# Substitutions in a minibinder modelled against bacterioferritin

The target was bacterioferritin from Dehalogenimonas.

Target sequence: MNKQPAKTDYSPVIDLLNQVLTLEYSIIIHFPRISGVFKDRDIRDKALYLSSASVKHAGVVSEAIESLGGKAEWNFEPFPDDGNLVRMFEEQVDKEKLAHRLHMECVKLLPEGLKPKFRQIAAEEEWHEKIASEVLQYLRARSETISG

Starting binder sequence: NNFKGLNYMKKFKKPQLSLGPQLVKEYGMSKDEVIDFVEFIAEAEGVDDVDVYALADEVFEEVQ

The predicted pose of the binder on its target:
């Protein structure tokens, strides 16, 4: 019996993975360029940690894209780097929240062999959102206390 | 050199070249900033064998 195998079309999940990759690259480039504007070392270290974690995530995501026959795209969304830390961490919270959601969506579409790693990343993104949110709350509180 | 498996250094080297010119154009990054960025990426991935000066030179040649 000649069986014509159903084509496995990974195009939808490859498109989603490239959206995730763009998001990870946007996080990677966000803080290192402006590291000199951070006066508080603990905040600087957390910002750089979030960026370094996204380097690892981007590696996993790009490898997944290539393993499924797609092409990993090298894109990012620029953010104005005017030193407004409150706005930057507002954006960071939004990006980490979206990253969590998109990785969970990827899990639904990925082959079984890739699901455990993406579940782990999704959990990390949820934790990263909490970190970014805590920094944001701290910055807002300091701005109100010190504002003159 | 062809390595026998996935090698993050080869992957980062090639993707960084593609990303580098975009970073220079978008943010006006200096060569020193590109070097610092490449070093940041290498440290985050746990690799320490990156010729950051050669890579930065290639980035600035591509921007021309």
């Amino acid at each position: 019996m000649n069986k014509q195998p159903a084509k496995t079309d990974y195009s939808p999940v490859i498109d989603l993975l490239n959206q995730v990759l763009t998001l990870e690259y946007s996080i990677i480039i966000h803080f290192p360029r402006i590291s000199g504007v951070f006066k508080d070392r603990d905040i600087r270290d957390k910002a750089l940690y979030l960026s370094s974690a996204s380097v690892k995530h981007a590696g996993v995501v790009s490898e997944a894209i290539e393993s499924l026959g797609g092409k990993a795209e090298w894109n990012f969304e620029p953010f104005p780097d005017d030193g407004n830390l409150v706005r930057m961490f507002e954006e960071q919270v939004d990006k980490e929240k979206l990253a969590h959601r998109l990785h969970m969506e990827c899990v639904k579409l990925l082959p079984e062999g890739l699901k455990p790693k993406f579940r782990q990343i999704a959990a990390e993104e949820e934790w990263h959102e909490k970190i970014a949110s805590e920094v944001l709350q701290y910055l807002r509180a300091r701005s109100e206390t010190i504002s003159g | 050199n062809n390595f026998k498996g996935l090698n993050y250094m080869k992957k980062f080297k090639k993707p960084q070249l593609s990303l580098g010119p975009q970073l220079v154009k978008e943010y006006g990054m200096s060569k020193d900033e590109v070097i610092d960025f490449v070093e940041f990426i290498a440290e985050a991935e746990g690799v320490d064998d990156v010729d950051v000066y050669a890579l930065a030179d290639e980035v600035f040649e591509e921007v021309q």

All structures and binding outcomes were predictions drawn from a modelled interface, not measurements.

## Positions along the binder's helices

The first candidate carried E45Y in helix 2 and ranked lower than the starting design. An acidic side chain became a large aromatic one, but neither design could be placed reliably on the target, so no contacts explained the difference.

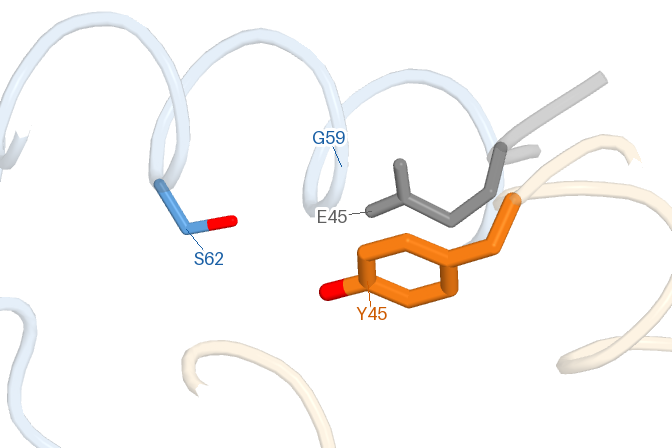
E45Y near target G59 and S62, with the old binder laid onto the new pose (old side chain gray, new one orange, target residues blue). Throughout, dashed lines are the polar contacts of just the one model drawn; the text counts only contacts that most of the models share.

With I41M and E45Q together in helix 2, computed binding went down. The pair made one hydrophobic side chain more flexible and removed a negative charge. The binding mode remained uncertain, and the two effects could not be separated.

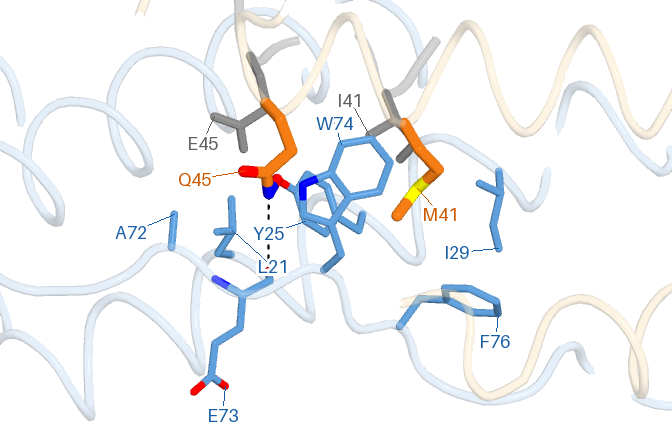
I41M and E45Q, with the old binder laid onto the new pose, near target residues including Y25, I29, W74 and F76.

F12A, in helix 1, had a negative predicted effect. It cut an aromatic side chain back to a methyl group, but without a dependable model of the complex, the ring's role was unknown.

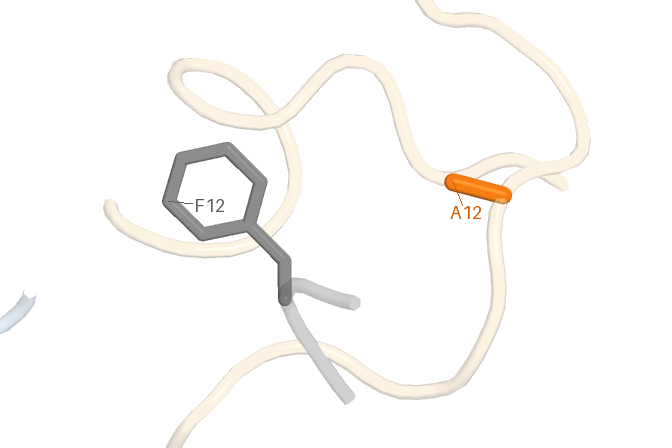
F12A, with the old binder laid onto the new pose and no target residue near enough to draw.

The candidate bearing E26R in helix 1 ranked lower. Reversing this charge left the binder's placement unresolved, so the loss could not be tied to any target residue.

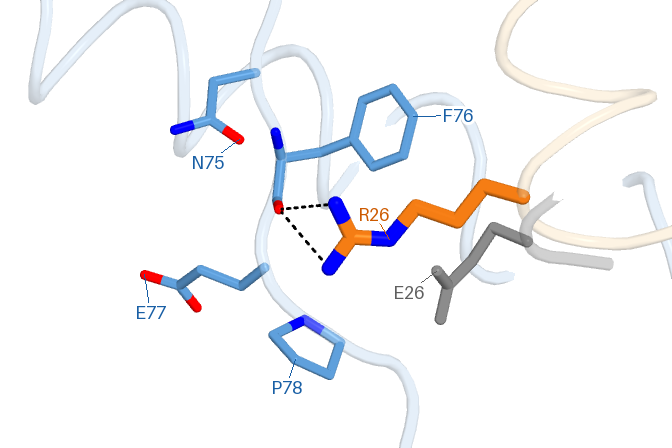
E26R beside target N75, F76, E77 and P78.

Computed binding fell with F37Y in helix 2. The substitution added a polar hydroxyl to the ring, and again no trustworthy arrangement emerged to explain the result. The starting design remained the current lead.

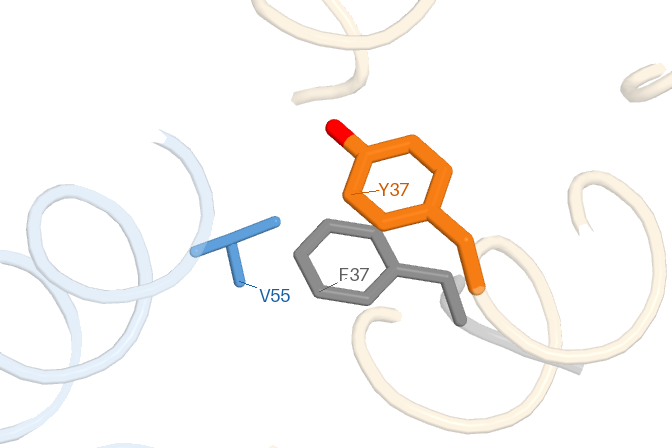
F37Y near target V55, with the old binder laid onto the new pose.

P15R, in helix 1, raised computed binding greatly. The binder now adopted a well-defined position, with R15 lying against target W74. Proline lacks a backbone amide hydrogen and tends to disrupt helices, whereas arginine suits them and can rest its long side chain on a tryptophan ring. Either feature may have contributed. This candidate became the current lead.

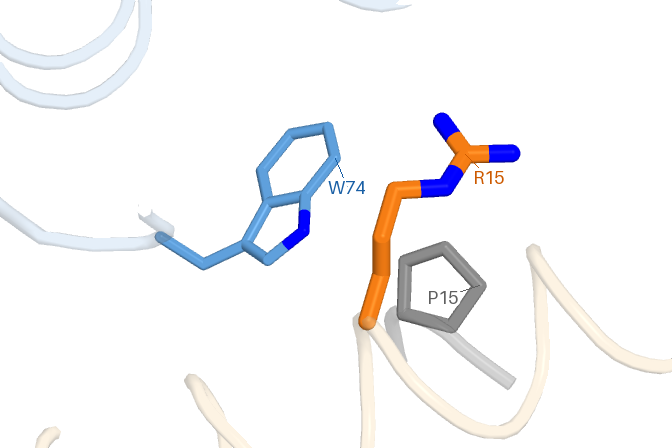
P15R beside target W74.

## Helix 2 and the target helix around S52

When R15Q in helix 1 was combined with F40L in helix 2, the modelled interface deteriorated severely. In the current lead, R15 touched target W74, while F40 sat among target P32, L48, S51 and S52. With both side chains made smaller, the binder no longer had a reliable placement. Either substitution, or both, could have been responsible.

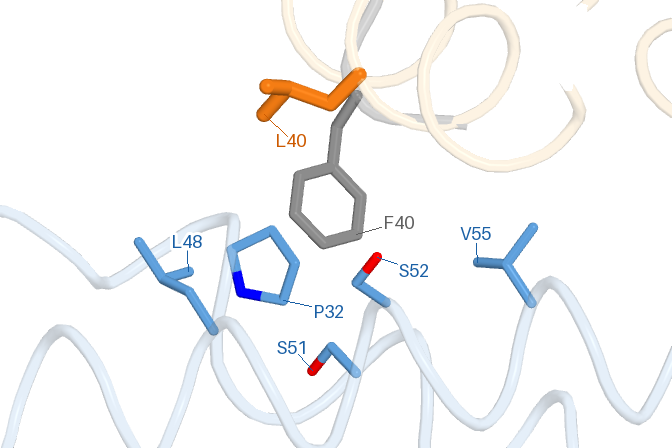
F40L with target P32, L48, S51, S52 and V55, the variant laid onto the earlier design's pose.

Y8I in helix 1 and A44W in helix 2 together ranked far lower. Position 8 made no lasting contact with the target in either form. A44 had rested against target S52 and V55; tryptophan kept those neighbours and reached K56, but the salt bridge between binder E33 and target R33 disappeared. The bulky ring may have shifted a closely fitting helix, although an indirect effect of Y8I could not be excluded.

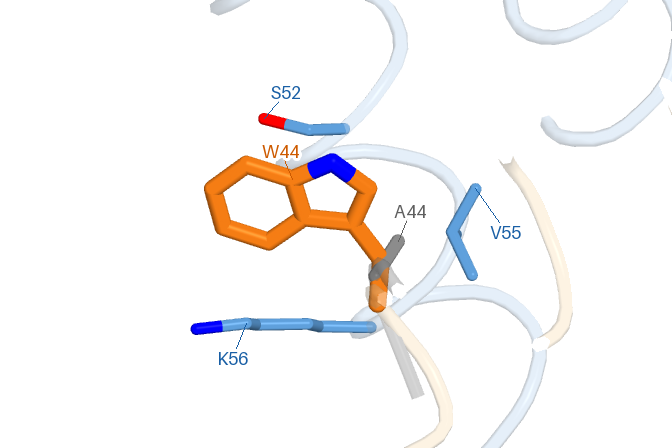
A44W against target S52, V55 and K56.

## The target's F76 loop and the surface around I29

The predicted effect of E26D, in helix 1, was strongly negative. Glutamate had lain against target F76 and P78, whereas aspartate made no persistent contact. Since the charge was unchanged, the likely cause was reach: glutamate's extra methylene offered both length and some nonpolar surface to these two rings.

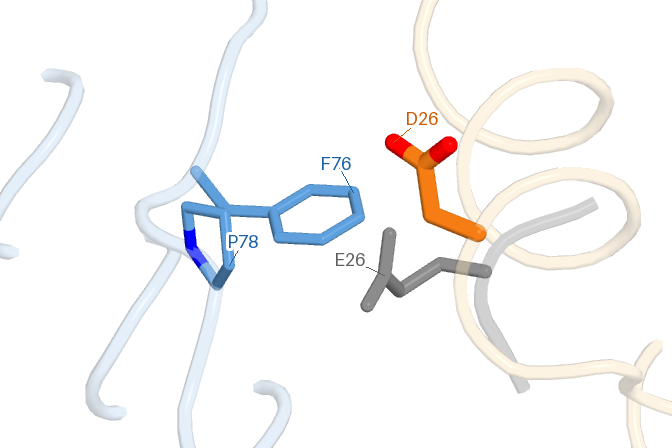
E26D beside target F76 and P78.

The modelled interface improved with L23M in helix 1 and F37M in helix 2. Position 23 kept target F76 but lost I29. Position 37 kept target I29 and exchanged I28 for P32 and R33, while binder I41 took up the contact with I28. The salt bridge from binder E33 to target R33 was lost, suggesting that it was dispensable. Flexible methionines may have fitted this surface better, though neither could be credited alone. Both were carried forward in the current lead.

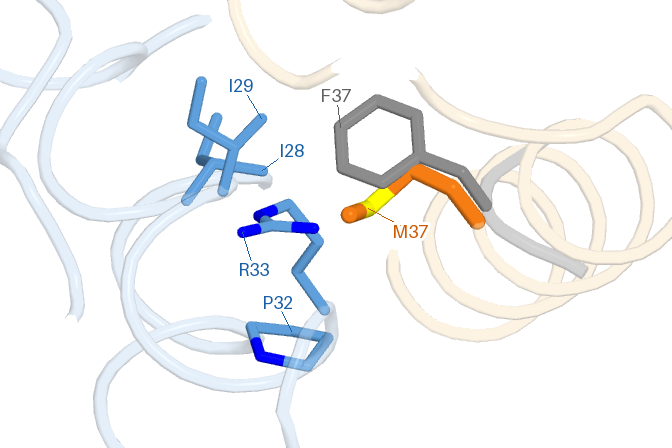
F37M among target I28, I29, P32 and R33.

Q22M and Y27W, both in helix 1, sent computed binding sharply down. Q22 had hydrogen-bonded to the backbone of target W74, and Y27 to that of target F79. Both bonds vanished, although M22 touched target N75 and F76, and W27 kept the tyrosine's packing partners while adding packing with target F79 and a backbone hydrogen bond to R33.

Elsewhere, binder L19 gained target F76 and the binder's E33 salt bridge returned, while binder E26 lost target F76 and binder M37 lost target R33. The new contacts apparently could not replace the polar bonds to the loop's backbone, but the share of each substitution was unresolved.

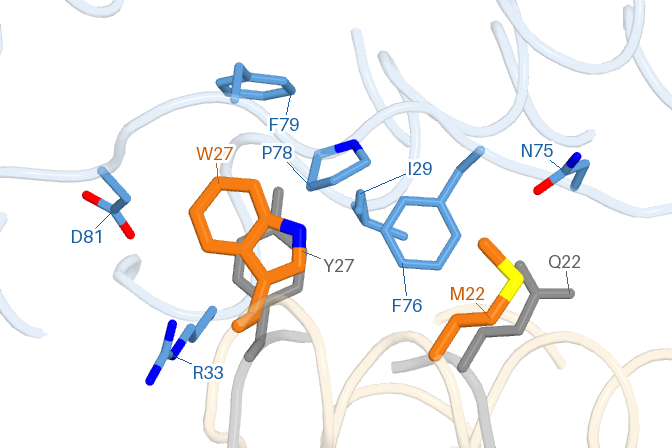
Q22M and Y27W with target residues including I29, R33, N75, F76, P78 and F79.

K14A, in helix 1, left computed binding essentially unchanged. Neither lysine nor alanine engaged the target consistently, as would be expected of a position outside the interface. The current lead kept K14.

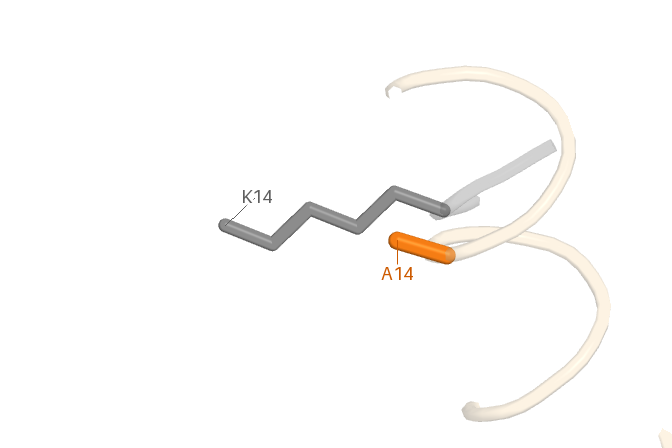
K14A, with no target residue close enough to be shown.

The candidate with I41V in helix 2 ranked about level with the current lead. Isoleucine had touched target I28 and V55, and the shorter valine retained only V55. Isoleucine's contact with I28 therefore seemed to contribute little. The substitution was not kept.

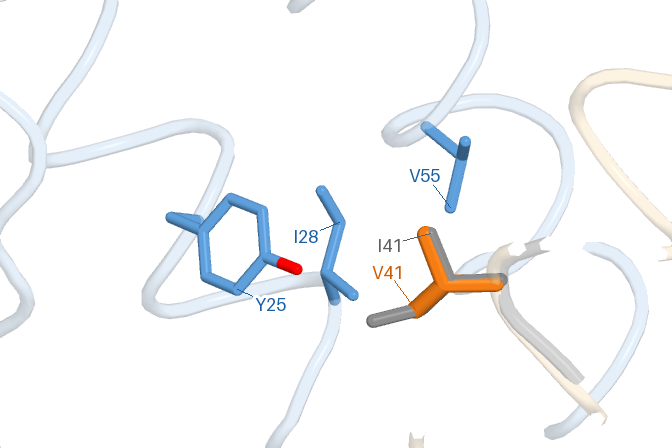
I41V near target Y25, I28 and V55.

Pairing Y27T in helix 1 with F40M in helix 2 had a large negative predicted effect. Y27 had spanned target I29, R33, F76 and P78 and bonded to the F79 backbone, while F40 had occupied the patch formed by target P32, L48, S51 and S52. Without these rings, the complex could not be modelled with confidence. Each helix had plausibly lost an anchor, though the individual costs were unknown.

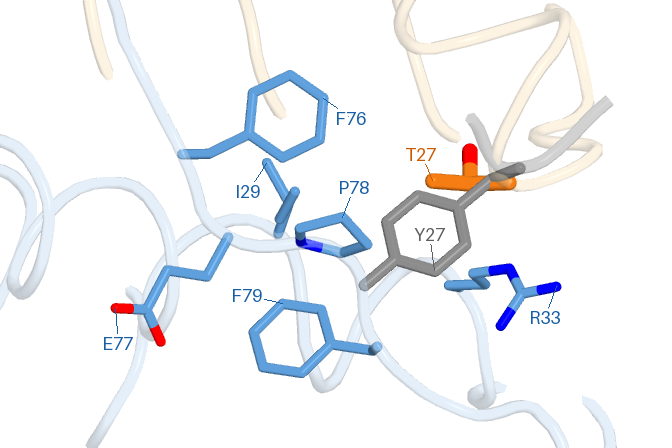
Y27T with target I29, R33, F76, E77, P78 and F79.

With I41M alone in helix 2, computed binding went up. Methionine kept target I28 and traded V55 for I29, and binder M23 also regained target I29. Given that valine had made little difference, the gain probably came from a longer, unbranched chain completing the hydrophobic packing around I29. The earlier candidate containing I41M had ranked lower, but it also carried E45Q and lacked R15, M23 and M37, so context evidently mattered. M41 joined the current lead.

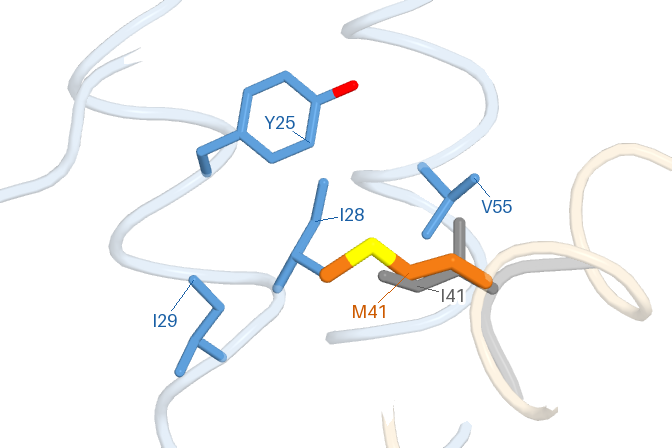
I41M near target Y25, I28, I29 and V55.

Y27V, in helix 1, made the modelled interface deteriorate markedly. Valine still touched target R33 and F76 but lost I29, P78 and the hydrogen bond to the F79 backbone. Binder E26, M37 and M41 also lost target P78, R33 and I29, respectively, although binder L19 gained F76. This single substitution isolated the tyrosine's importance and suggested that it helped seat both helices.

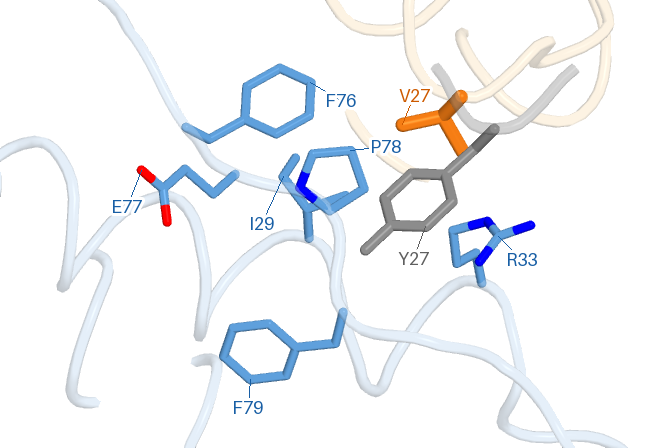
Y27V with target I29, R33, F76, E77, P78 and F79.

K14A in helix 1, now tested in the design containing M41, had a roughly neutral predicted effect. As before, neither side chain held a stable contact with the target, and lysine was retained.

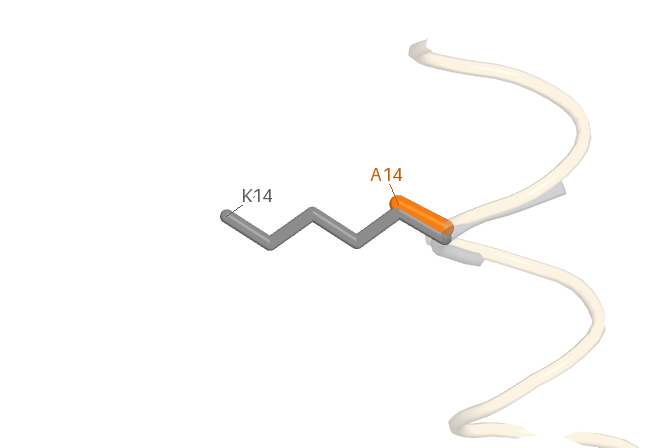
K14A, with no target residue within drawing distance.

## The interface as a whole

The best design carried P15R, L23M, F37M and I41M. It ranked far higher than the starting design, and its interface was predicted with confidence.

Final binder sequence: NNFKGLNYMKKFKKRQLSLGPQMVKEYGMSKDEVIDMVEFMAEAEGVDDVDVYALADEVFEEVQ

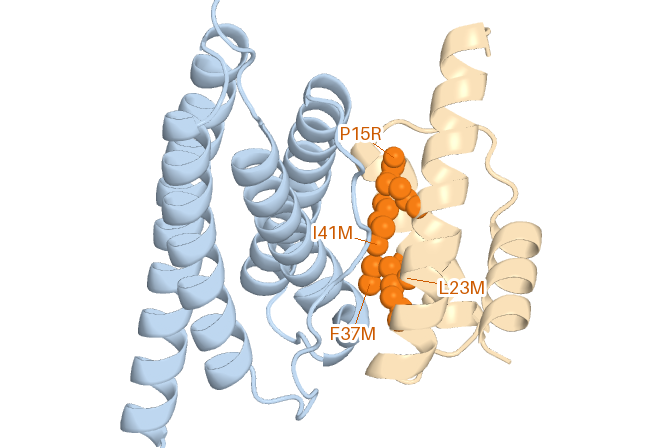
The final complex, with the target pale blue, the binder pale orange and the side chains that differ from the start shown as orange spheres.

Along the target loop from W74 to F79, the predictions favored a helix that combined packing with hydrogen bonds to the target backbone. Arginine in place of proline at binder position 15 gave the one large gain, and in the final model it lay against target W74 and hydrogen-bonded to Y25. Binder position 26 was best served by glutamate's length, and position 27 by tyrosine, which bridged the loop and the target helix bearing I29 and R33. Binder S18 and Q22 bonded to the backbone of target W74, binder L19 packed beside it, and binder K11 formed a salt bridge with target E66, although none of these was tested alone.

On the target's helical surface, the predictions favored flexible hydrophobic side chains, with methionines at binder positions 23, 37 and 41 converging on target I29. They also supported an aromatic F40 and a small A44 in the binder facing target S52, though only through paired substitutions. Binder position 14 tolerated alanine. The changes to avoid were proline at position 15, shorter side chains at 26 or 27 and, less certainly, bulk at 44, loss of the ring at 40, or trading the hydrogen bonds to the loop backbone for more hydrophobic surface.